Antibody swaps against chelonianin

The target is chelonianin from Caretta caretta: QGDKRDICRLPPEQGPCKGRIPRYFYNPASRMCESFIYGGCKGNKNNFKTKAECVRACRPPERPGVCPKTSGPGICLHGCDSDSDCKEGQKCCFDGCGYICLTVAPSGSP

The starting Fv, with heavy (HC) and light (LC) chains each numbered sequentially: VH: QVQLVQSGAEVKKPGASVKVSCKAFGYTFTDNFIHWVRQAPGQGLEWVGWINPGNGITRYAQKFQGRVTMTRDTSISTAYMELSRLRSDDTAVYYCARAYGRSPLRLDSWGQGTMVTVSS VL: DIQMTQSPSSVSASVGDRVTIACQASQYIKRRLNWYQQRPGKAPQLLIYKASRLQSGVPSRFSGSGSGTDFTLTINSLQPEDFATYYCQQSLISPLTFGGGTKLEIK

Backbone model:
């Protein structure tokens, strides 16, 4: 059902079963695969046995460079979802409220 | 399971204030914005504002500027909305909702609602 | 602020019918549009985000389309639980704005 990238935006779901099974989900807010406790039944497809599986499925390729630190509340514009939505030389950066494309300093790429 | 549980119904007189709480379960409270949305009886949805629980920064709809305050207590994973100088047209169900994902505007989990009735 | 206009304000339909609901934004919002379902006496629930992507757990009979300023929600083969009010919401920029709602009633 749906695009593989769509599953990566689902919330982590423990489900109704009473198991305490460590699993990984992709957190689009942090852009990281994080652990959560799965109950053993139901839930959704943002649920991986290992961190490596989660990274392969969900983590988009990152461009080199570092987003600037946020210094204020941001403009709350949802301008991008990943670096690939931005022009060459830009990254999709959190601005305190939303995500916008920003030109970033080179990180010493090859 | 993600769950937002709100405080109980309130009846207030005009001119009073009300403070509604919203306790979060099943996720890291500071990771996601909490929005407040209200609905007058028989009417549509009206955005009141949001709070970033990670740093306490807020933004309010212009019509509520000066009358609304949103706060949070991260030690108990609870967001609050206080509305002052209440009027009868503030009678509504007040919802809290979590913004999930990269968009701060996608409200994927909602509290059960808190009815606030303002009457003389 | 971006104003959202829904039409129609209400629809009468029967179980099994196909229903479409329109939503129009006052300015270009790309595909940054969400749809919510609100059953009587309940909180709204997210159905669709980014105009056409189904939220987890939403039946495939729901679909969304559109880009720019004009969007539609389609329900194929209505079920009894679908009789509710539907709201669109632009998700491009704060402040959040919702359409006025479309009440779907049993015929």
């Amino acid at each position: 059902q749906g695009d593989k990238r769509d599953i990566c935006r689902l919330p982590p779901e423990q489900g109704p079963c009473k198991g305490r099974i460590p699993r990984y989900f992709y957190n689009p807010a942090s852009r990281m695969c994080e652990s959560f406790i799965y109950g053993g039944c139901k839930g959704n497809k943002n649920n991986f046995k290992t961190k490596a599986e989660c990274v392969r499925a969900c983590r988009p390729p990152e461009r080199p460079g570092v987003c600037p630190k946020t210094s204020g509340p941001g403009i709350c514009l949802h301008g991008c979802d990943s670096d690939s939505d931005c022009k060459e030389g830009q990254k999709c950066c959190f601005d305190g409220c939303g995500y916008i494309c920003l030109t970033v300093a080179p990180s010493g790429s090859p | 399971q993600v769950q937002l549980v709100q405080s109980g119904a309130e009846v207030k007189k005009p001119g009073a204030s009300v403070k509604v709480s919203c306790k979060a379960f099943g996720y890291t409270f500071t990771d996601n914005f909490i929005h407040w949305v209200r609905q007058a009886p028989g009417q549509g949805l009206e955005w009141v504002g949001w709070i970033n629980p990670g740093n306490g920064i807020t933004r309010y709809a212009q019509k509520f500027q000066g009358r609304v305050t949103m706060t949070r207590d991260t030690s108990i994973s609870t967001a609050y909305m206080e509305l002052s100088r209440l009027r009868s047209d503030d009678t509504a169900v007040y919802y809290c909702a979590r913004a999930y994902g990269r968009s701060p505007l996608r409200l994927d989990s909602w509290g059960q609602g808190t009815m606030v009735t303002v009457s003389s | 602020d971006i104003q959202m206009t829904q039409s129609p304000s209400s629809v009468s339909a029967s179980v099994g019918d196909r229903v479409t609901i329109a939503c129009q934004a006052s300015q270009y919002i790309k595909r940054r549009l969400n749809w919510y379902q609100q059953r009587p006496g309940k909180a709204p629930q997210l159905l669709i985000y980014k105009a056409s992507r189904l939220q987890s757990g939403v039946p495939s009979r729901f679909s969304g389309s559109g880009s720019g300023t004009d969007f539609t929600l389609t329900i194929n083969s209505l079920q009894p639980e679908d009789f509710a009010t539907y709201y669109c919401q632009q998700s491009l920029i704060s402040p959040l704005t919702f359409g006025g709602g479309t009440k779907l009633e049993i015929k």

All structures and binding effects described here are computed, not measured.

Q: What does HC Y100M/R102E do in CDR-H3?

A: This mutant is expected to bind about as well as the starting design, which stays in place. A flexible thioether replaces an aromatic ring, and a positive charge turns negative. Neither antibody can be placed reliably on the target, so there are no contacts to compare.

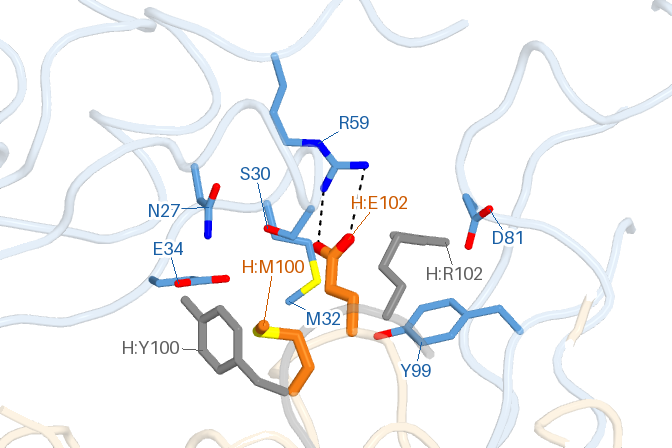
HC Y100M/R102E with target Ser30, Met32, Glu34 and Asp81, showing old side chains in gray, new ones in orange and target residues in blue. Throughout, dashed lines are the polar contacts of just the one model drawn; the text goes by what most predictions agree on, which may be fewer bonds.

Q: What about HC S103H, in the same loop?

A: No real change in binding is expected, and the swap is dropped. Histidine offers a larger surface than serine and can still hydrogen-bond, but the antibody's position remains uncertain.

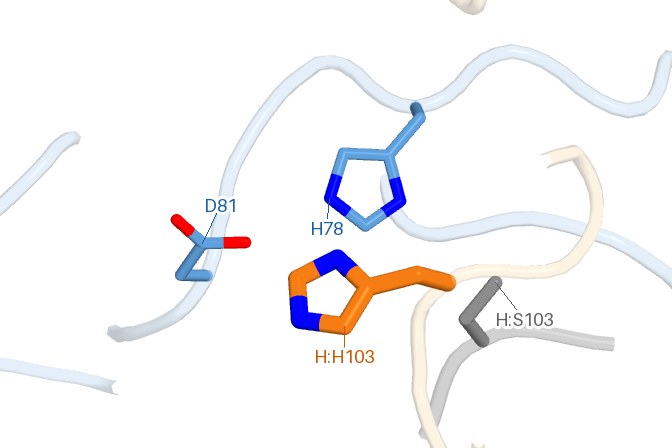
HC S103H with target His78 and Asp81.

Q: How does HC I57V/Y100W/S103Q with LC L92I fare, across CDR-H2, CDR-H3 and CDR-L3?

A: It is expected to be neither a stronger nor a weaker binder, so the starting design stays. Each swap keeps its residue's broad character, whether aliphatic, aromatic or polar, while altering size or shape. No clear binding mode emerges.

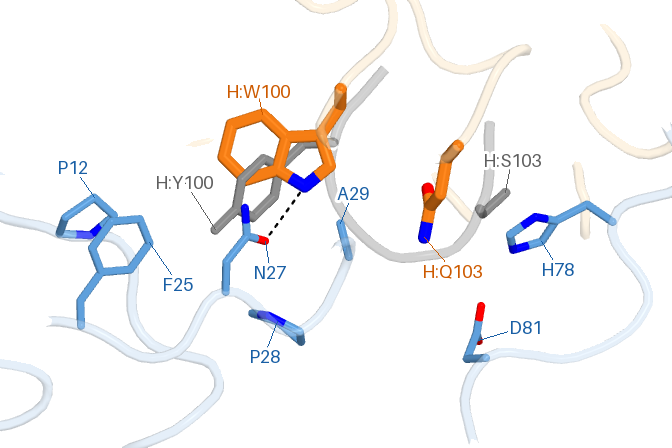
HC Y100W/S103Q with target Phe25, Pro28, Ala29, His78 and Asp81.

Q: What happens with HC R59W in CDR-H2?

A: Expected binding stays about level, and HC Arg59 is retained. Tryptophan trades a positive charge for a broad aromatic face, but without a dependable model of the complex we cannot say what either side chain meets.

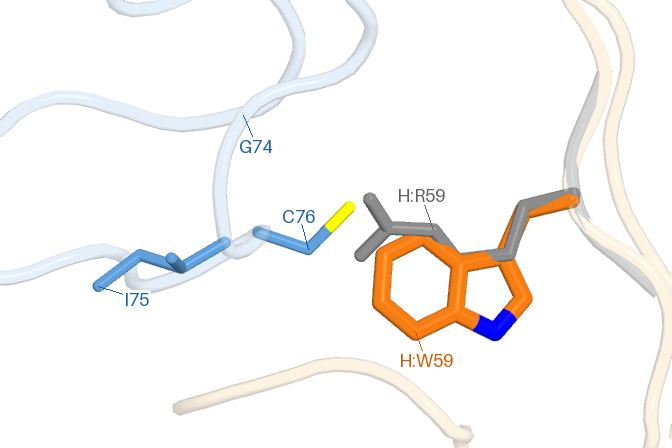
HC R59W with target Gly74, Ile75 and Cys76, the old binder overlaid on the new pose.

Q: Suppose HC N32Q/R102V, in CDR-H1 and CDR-H3, comes with LC L92Y/S94W in CDR-L3. What follows?

A: The result is expected to be a weaker binder and is set aside. The HC lengthens an amide and loses a charge, while the LC gains two bulky rings. Crowding in CDR-L3 is conceivable, but no reliable contacts support this, and no single swap can be blamed.

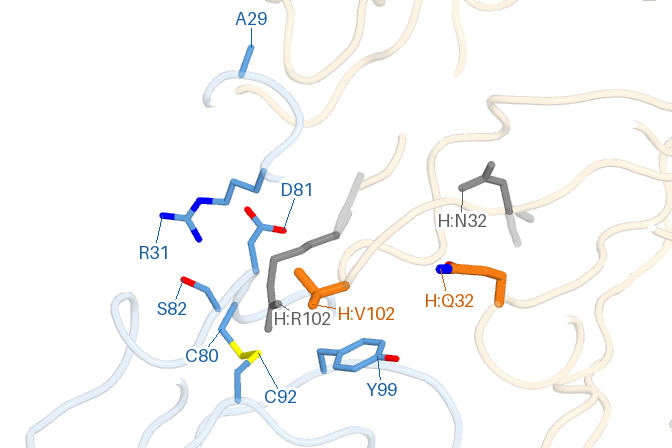
HC N32Q/R102V with target Ala29, Arg31, Asp81 and Tyr99.

Q: What comes of HC F33M/R106W with LC R32H/K50S?

A: Binding is expected to be much the same, and none of these swaps is kept. They remove a ring from CDR-H1 and positive charges from CDR-H3, CDR-L1 and CDR-L2. The less cationic surface still finds no well-defined place on the target.

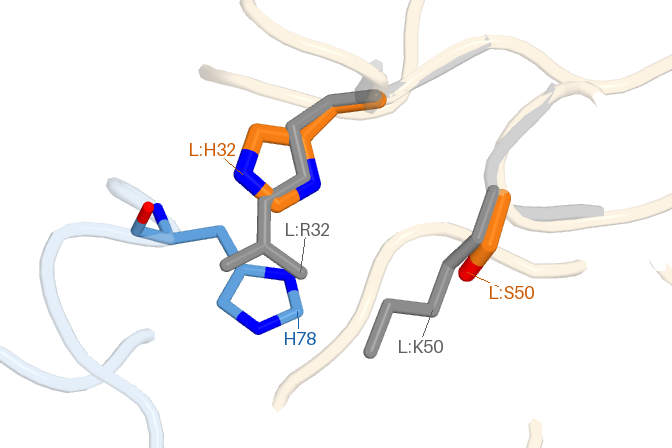
LC R32H/K50S with target His78, the old binder overlaid on the new pose.

Q: What does HC Y100I do on its own in CDR-H3?

A: This mutant is expected to be a slightly stronger binder, and it becomes the best design so far. Isoleucine is branched, smaller than tyrosine and has no hydroxyl. The placement is uncertain both before and after, so contacts cannot explain the small gain.

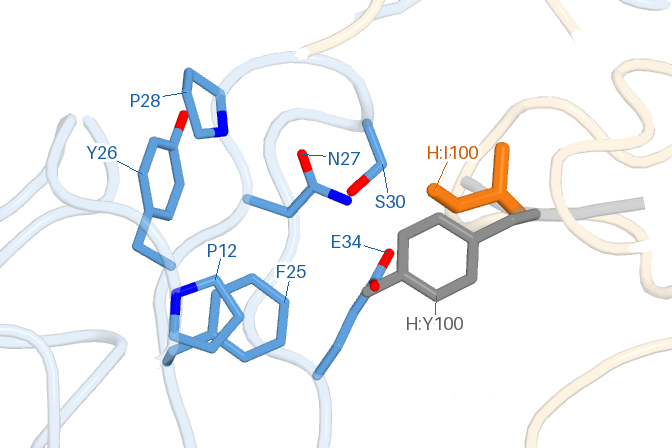
HC Y100I with target Phe25, Asn27, Pro28 and Ser30.

Q: With HC Ile100 in place, what is the effect of HC R106S with LC R32N/K50H/R53D?

A: Little difference in binding is expected, so the best design so far stands. Four basic residues in CDR-H3, CDR-L1 and CDR-L2 become polar or acidic, and the complex remains ill defined. Simply shedding positive charge does not seem to be enough.

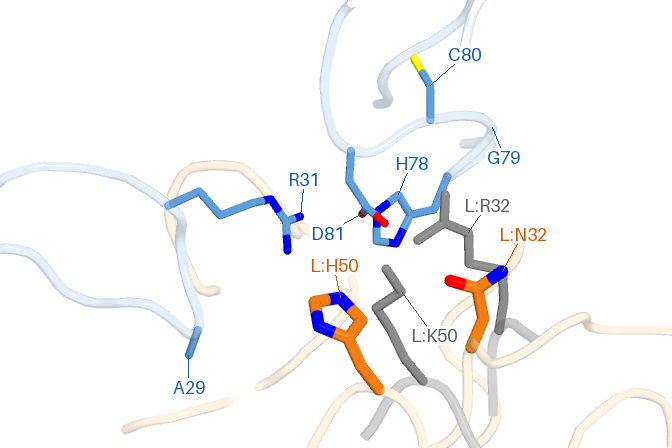
LC R32N/K50H with target Arg31, His78, Gly79 and Asp81.

Q: And HC P104S/R106Y with LC K30R/I93L?

A: This mutant is expected to bind on a par with the best design so far and is not carried forward. CDR-H3 loses a rigid proline and exchanges a charge for a ring, while the swaps in CDR-L1 and CDR-L3 are conservative. There is still no trustworthy interface to interpret.

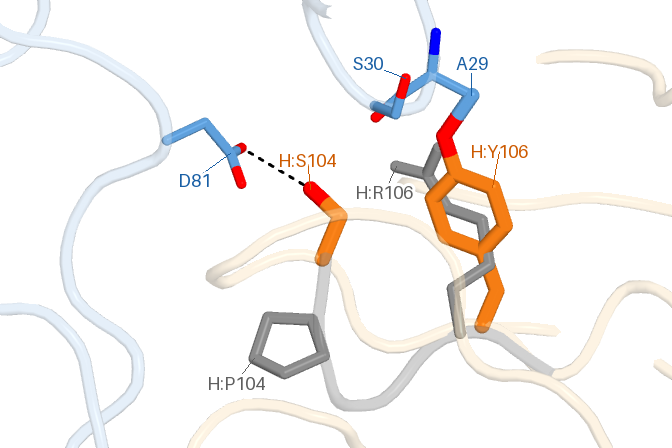
HC P104S/R106Y with target Ala29, Ser30 and Asp81, the old binder overlaid on the new pose.

Q: What do two tyrosines do, HC W50Y in CDR-H2 and LC S94Y in CDR-L3?

A: A weaker binder is expected, and both swaps are discarded. Both mutants with an aromatic residue at LC position 94 have now lost ground, which may mean that a ring fits poorly there. Each carries other swaps and lacks a reliable placement, however, so the inference is tentative.

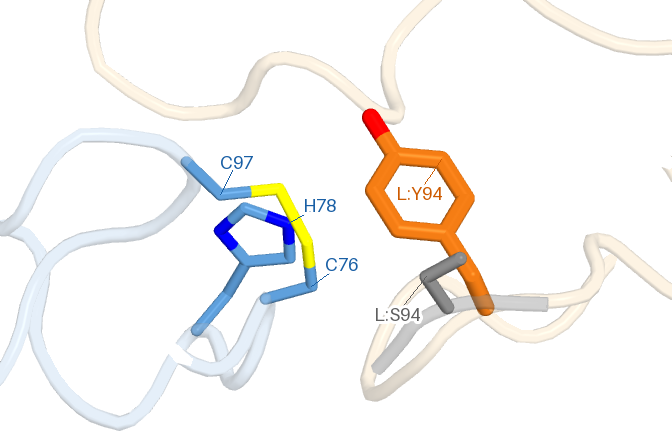
LC S94Y with target Cys76, His78 and Cys97.

Q: How about HC I100Y, restoring the CDR-H3 tyrosine, together with LC R32K in CDR-L1?

A: The pair is expected to make a stronger binder, and this is now the best design so far. Where its parent has no settled position, this mutant has a defined interface. HC Tyr100 hydrogen-bonds to the backbone of target Pro28 and Ala29 and rests against Ala29, a natural role for a hydroxyl-bearing ring beside an exposed loop. LC Lys32 only grazes target His78 and Gly79.

Since the tyrosine is the original residue, LC R32K is the sole difference from the starting design and accounts for the gain over it. Such faint contacts do not explain why.

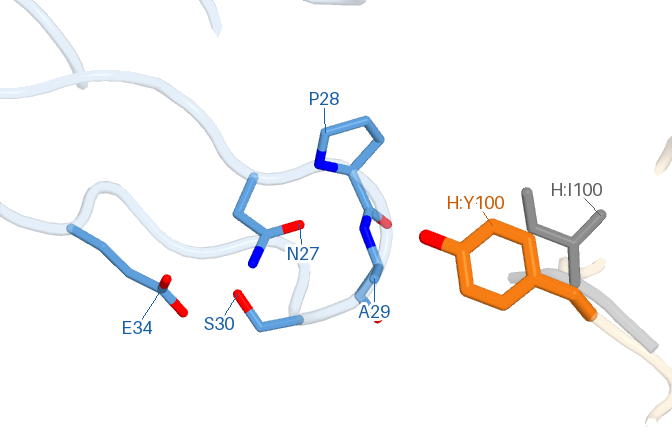
HC I100Y with target Asn27, Pro28, Ala29, Ser30 and Glu34.

Q: What happens when HC L105F in CDR-H3 joins LC R53I/L92I/L96G in CDR-L2 and CDR-L3?

A: This mutant is expected to be a weaker binder, so the best design so far is unchanged. One swap looks helpful locally: LC Arg53 sits near the like charge of target Arg9, whereas Ile53 lies against target Ala29 and Ser30. The others give up packing. HC Leu105 presses on target His78, but Phe105 merely brushes target Cys76. LC Ile92 keeps the backbone hydrogen bond to target His78 yet loses the leucine's contact with target Leu77, and LC Gly96 loses a faint contact with that histidine.

The antibody also shifts. HC Tyr100 and Arg102 gain packing against target Glu34 and Met32, respectively. HC Ser103 now leans on target His78 but loses its hydrogen bond there and its contact with target Cys80, while LC Ile93 leaves target Leu77. A looser hold around target Leu77 and His78 plausibly outweighs the gains, though no swap is isolated.

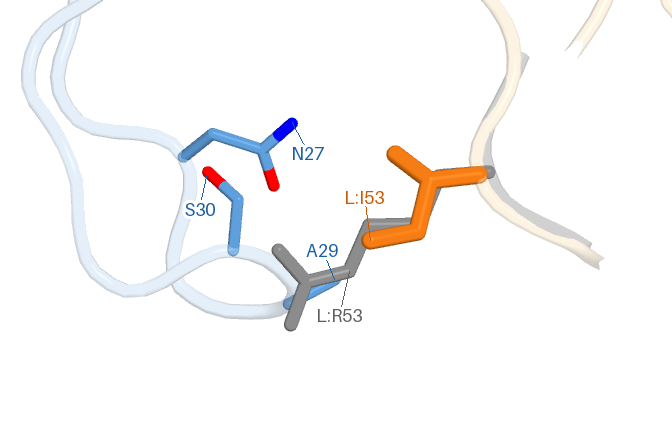
LC R53I with target Asn27, Ala29 and Ser30, the old binder overlaid on the new pose.

Q: What about HC Y100L/L105Y in CDR-H3, with LC K32R/S94L in CDR-L1 and CDR-L3?

A: This combination is expected to be a stronger binder, and all four swaps pass into the best design so far. Where HC Leu105 meets only target His78, Tyr105 lies along target Cys76, Leu77 and His78 and hydrogen-bonds to the backbone of target Cys76 and Cys97. Phenylalanine lacks the hydroxyl for such bonds, which may be why it makes so little contact at this position, although its companion swaps differ.

LC Arg32, the original residue, replaces the lysine's glancing contact with packing on target His78, a hydrogen bond to that residue's backbone and a salt bridge to target Asp81. Its broad guanidinium group can serve several partners at once. Because the starting design also has this arginine, its value probably depends on its surroundings. HC Leu100 gives up the tyrosine's hydrogen bonds and sits against target Ser30. LC Leu94 keeps the serine's packing and backbone hydrogen bond with target Cys76.

The antibody moves as well. HC Arg59 gains contact with target Pro73 and HC Pro104 with target His78, and the HC Gly101 backbone bonds to target Tyr99. Packing is lost between HC Phe33 and target Cys97, HC Trp50 and target Cys76, and HC Arg102 and target Asp81. A fuller grip on the target loop from Cys76 to Asp81 is a likely reason for the gain, but the credit belongs to the swaps jointly.

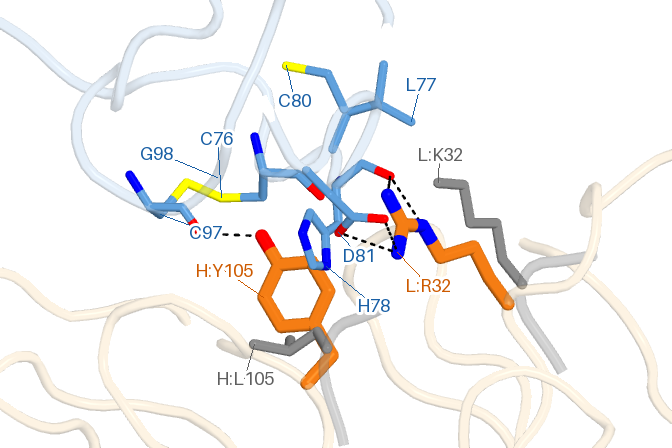
HC L105Y and LC K32R with target Cys76, Leu77, His78, Asp81 and Cys97.

Q: What does LC S91Y do in CDR-L3?

A: It is expected to give a far weaker binder, and the serine stays. LC Ser91 makes only slight contact with target His78, yet with tyrosine there the antibody no longer has a reliable placement. The serine probably occupies a tight space where a large ring would disturb the neighboring contacts.

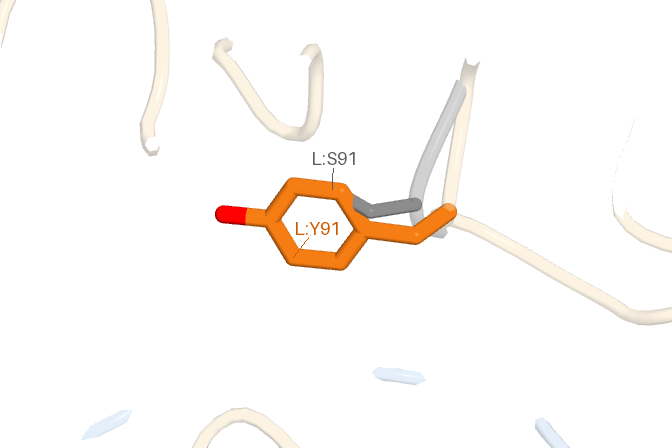
LC S91Y, the old binder overlaid on the new pose, with no target residue near enough to draw.

The best design overall differs from the start by HC Y100L/L105Y and LC S94L: VH: QVQLVQSGAEVKKPGASVKVSCKAFGYTFTDNFIHWVRQAPGQGLEWVGWINPGNGITRYAQKFQGRVTMTRDTSISTAYMELSRLRSDDTAVYYCARALGRSPYRLDSWGQGTMVTVSS VL: DIQMTQSPSSVSASVGDRVTIACQASQYIKRRLNWYQQRPGKAPQLLIYKASRLQSGVPSRFSGSGSGTDFTLTINSLQPEDFATYYCQQSLILPLTFGGGTKLEIK

It is expected to be a far stronger binder than the starting design, and its interface is predicted with moderate confidence.

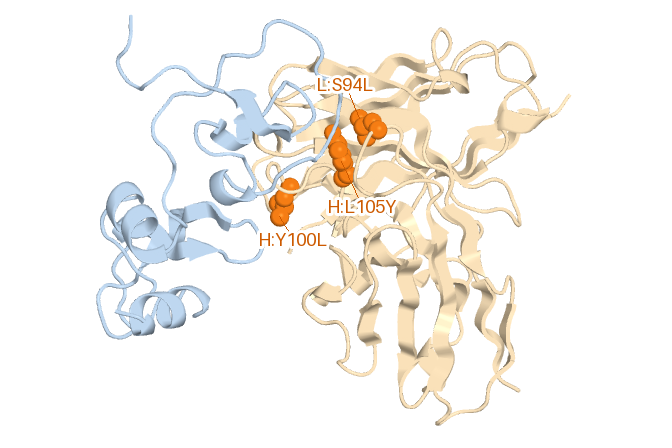
The whole complex, with the target in pale blue, the binder in pale orange and the side chains from HC Y100L/L105Y and LC S94L as orange spheres.

The predictions favor a binder that holds the target loop from Cys76 to Asp81 through packing and hydrogen bonds to its backbone. In combination, that means a hydroxyl-bearing ring at HC 105, arginine at LC 32 reaching target His78 and Asp81, and aliphatic residues at LC 92 to 94 against target Cys76 and Leu77, with main-chain bonds from LC 92 and 94. Around this core, aromatic HC Phe33 and Trp50 cover target Phe94 and Cys97, HC Arg102 lies against target Met32 and Tyr99, and HC Leu100 meets target Ser30. HC Arg59, HC Arg106 and LC Lys30 add bonds to the target backbone, while LC Lys50 pairs with target Asp81 despite the nearby target Arg31.

The predictions argue most clearly against a bulky ring at LC 91. Less firmly, because the swaps come in groups, they disfavor aromatics at LC 94 and changes that sacrifice packing on target Leu77 and His78, and they show no benefit from stripping positive charge wholesale.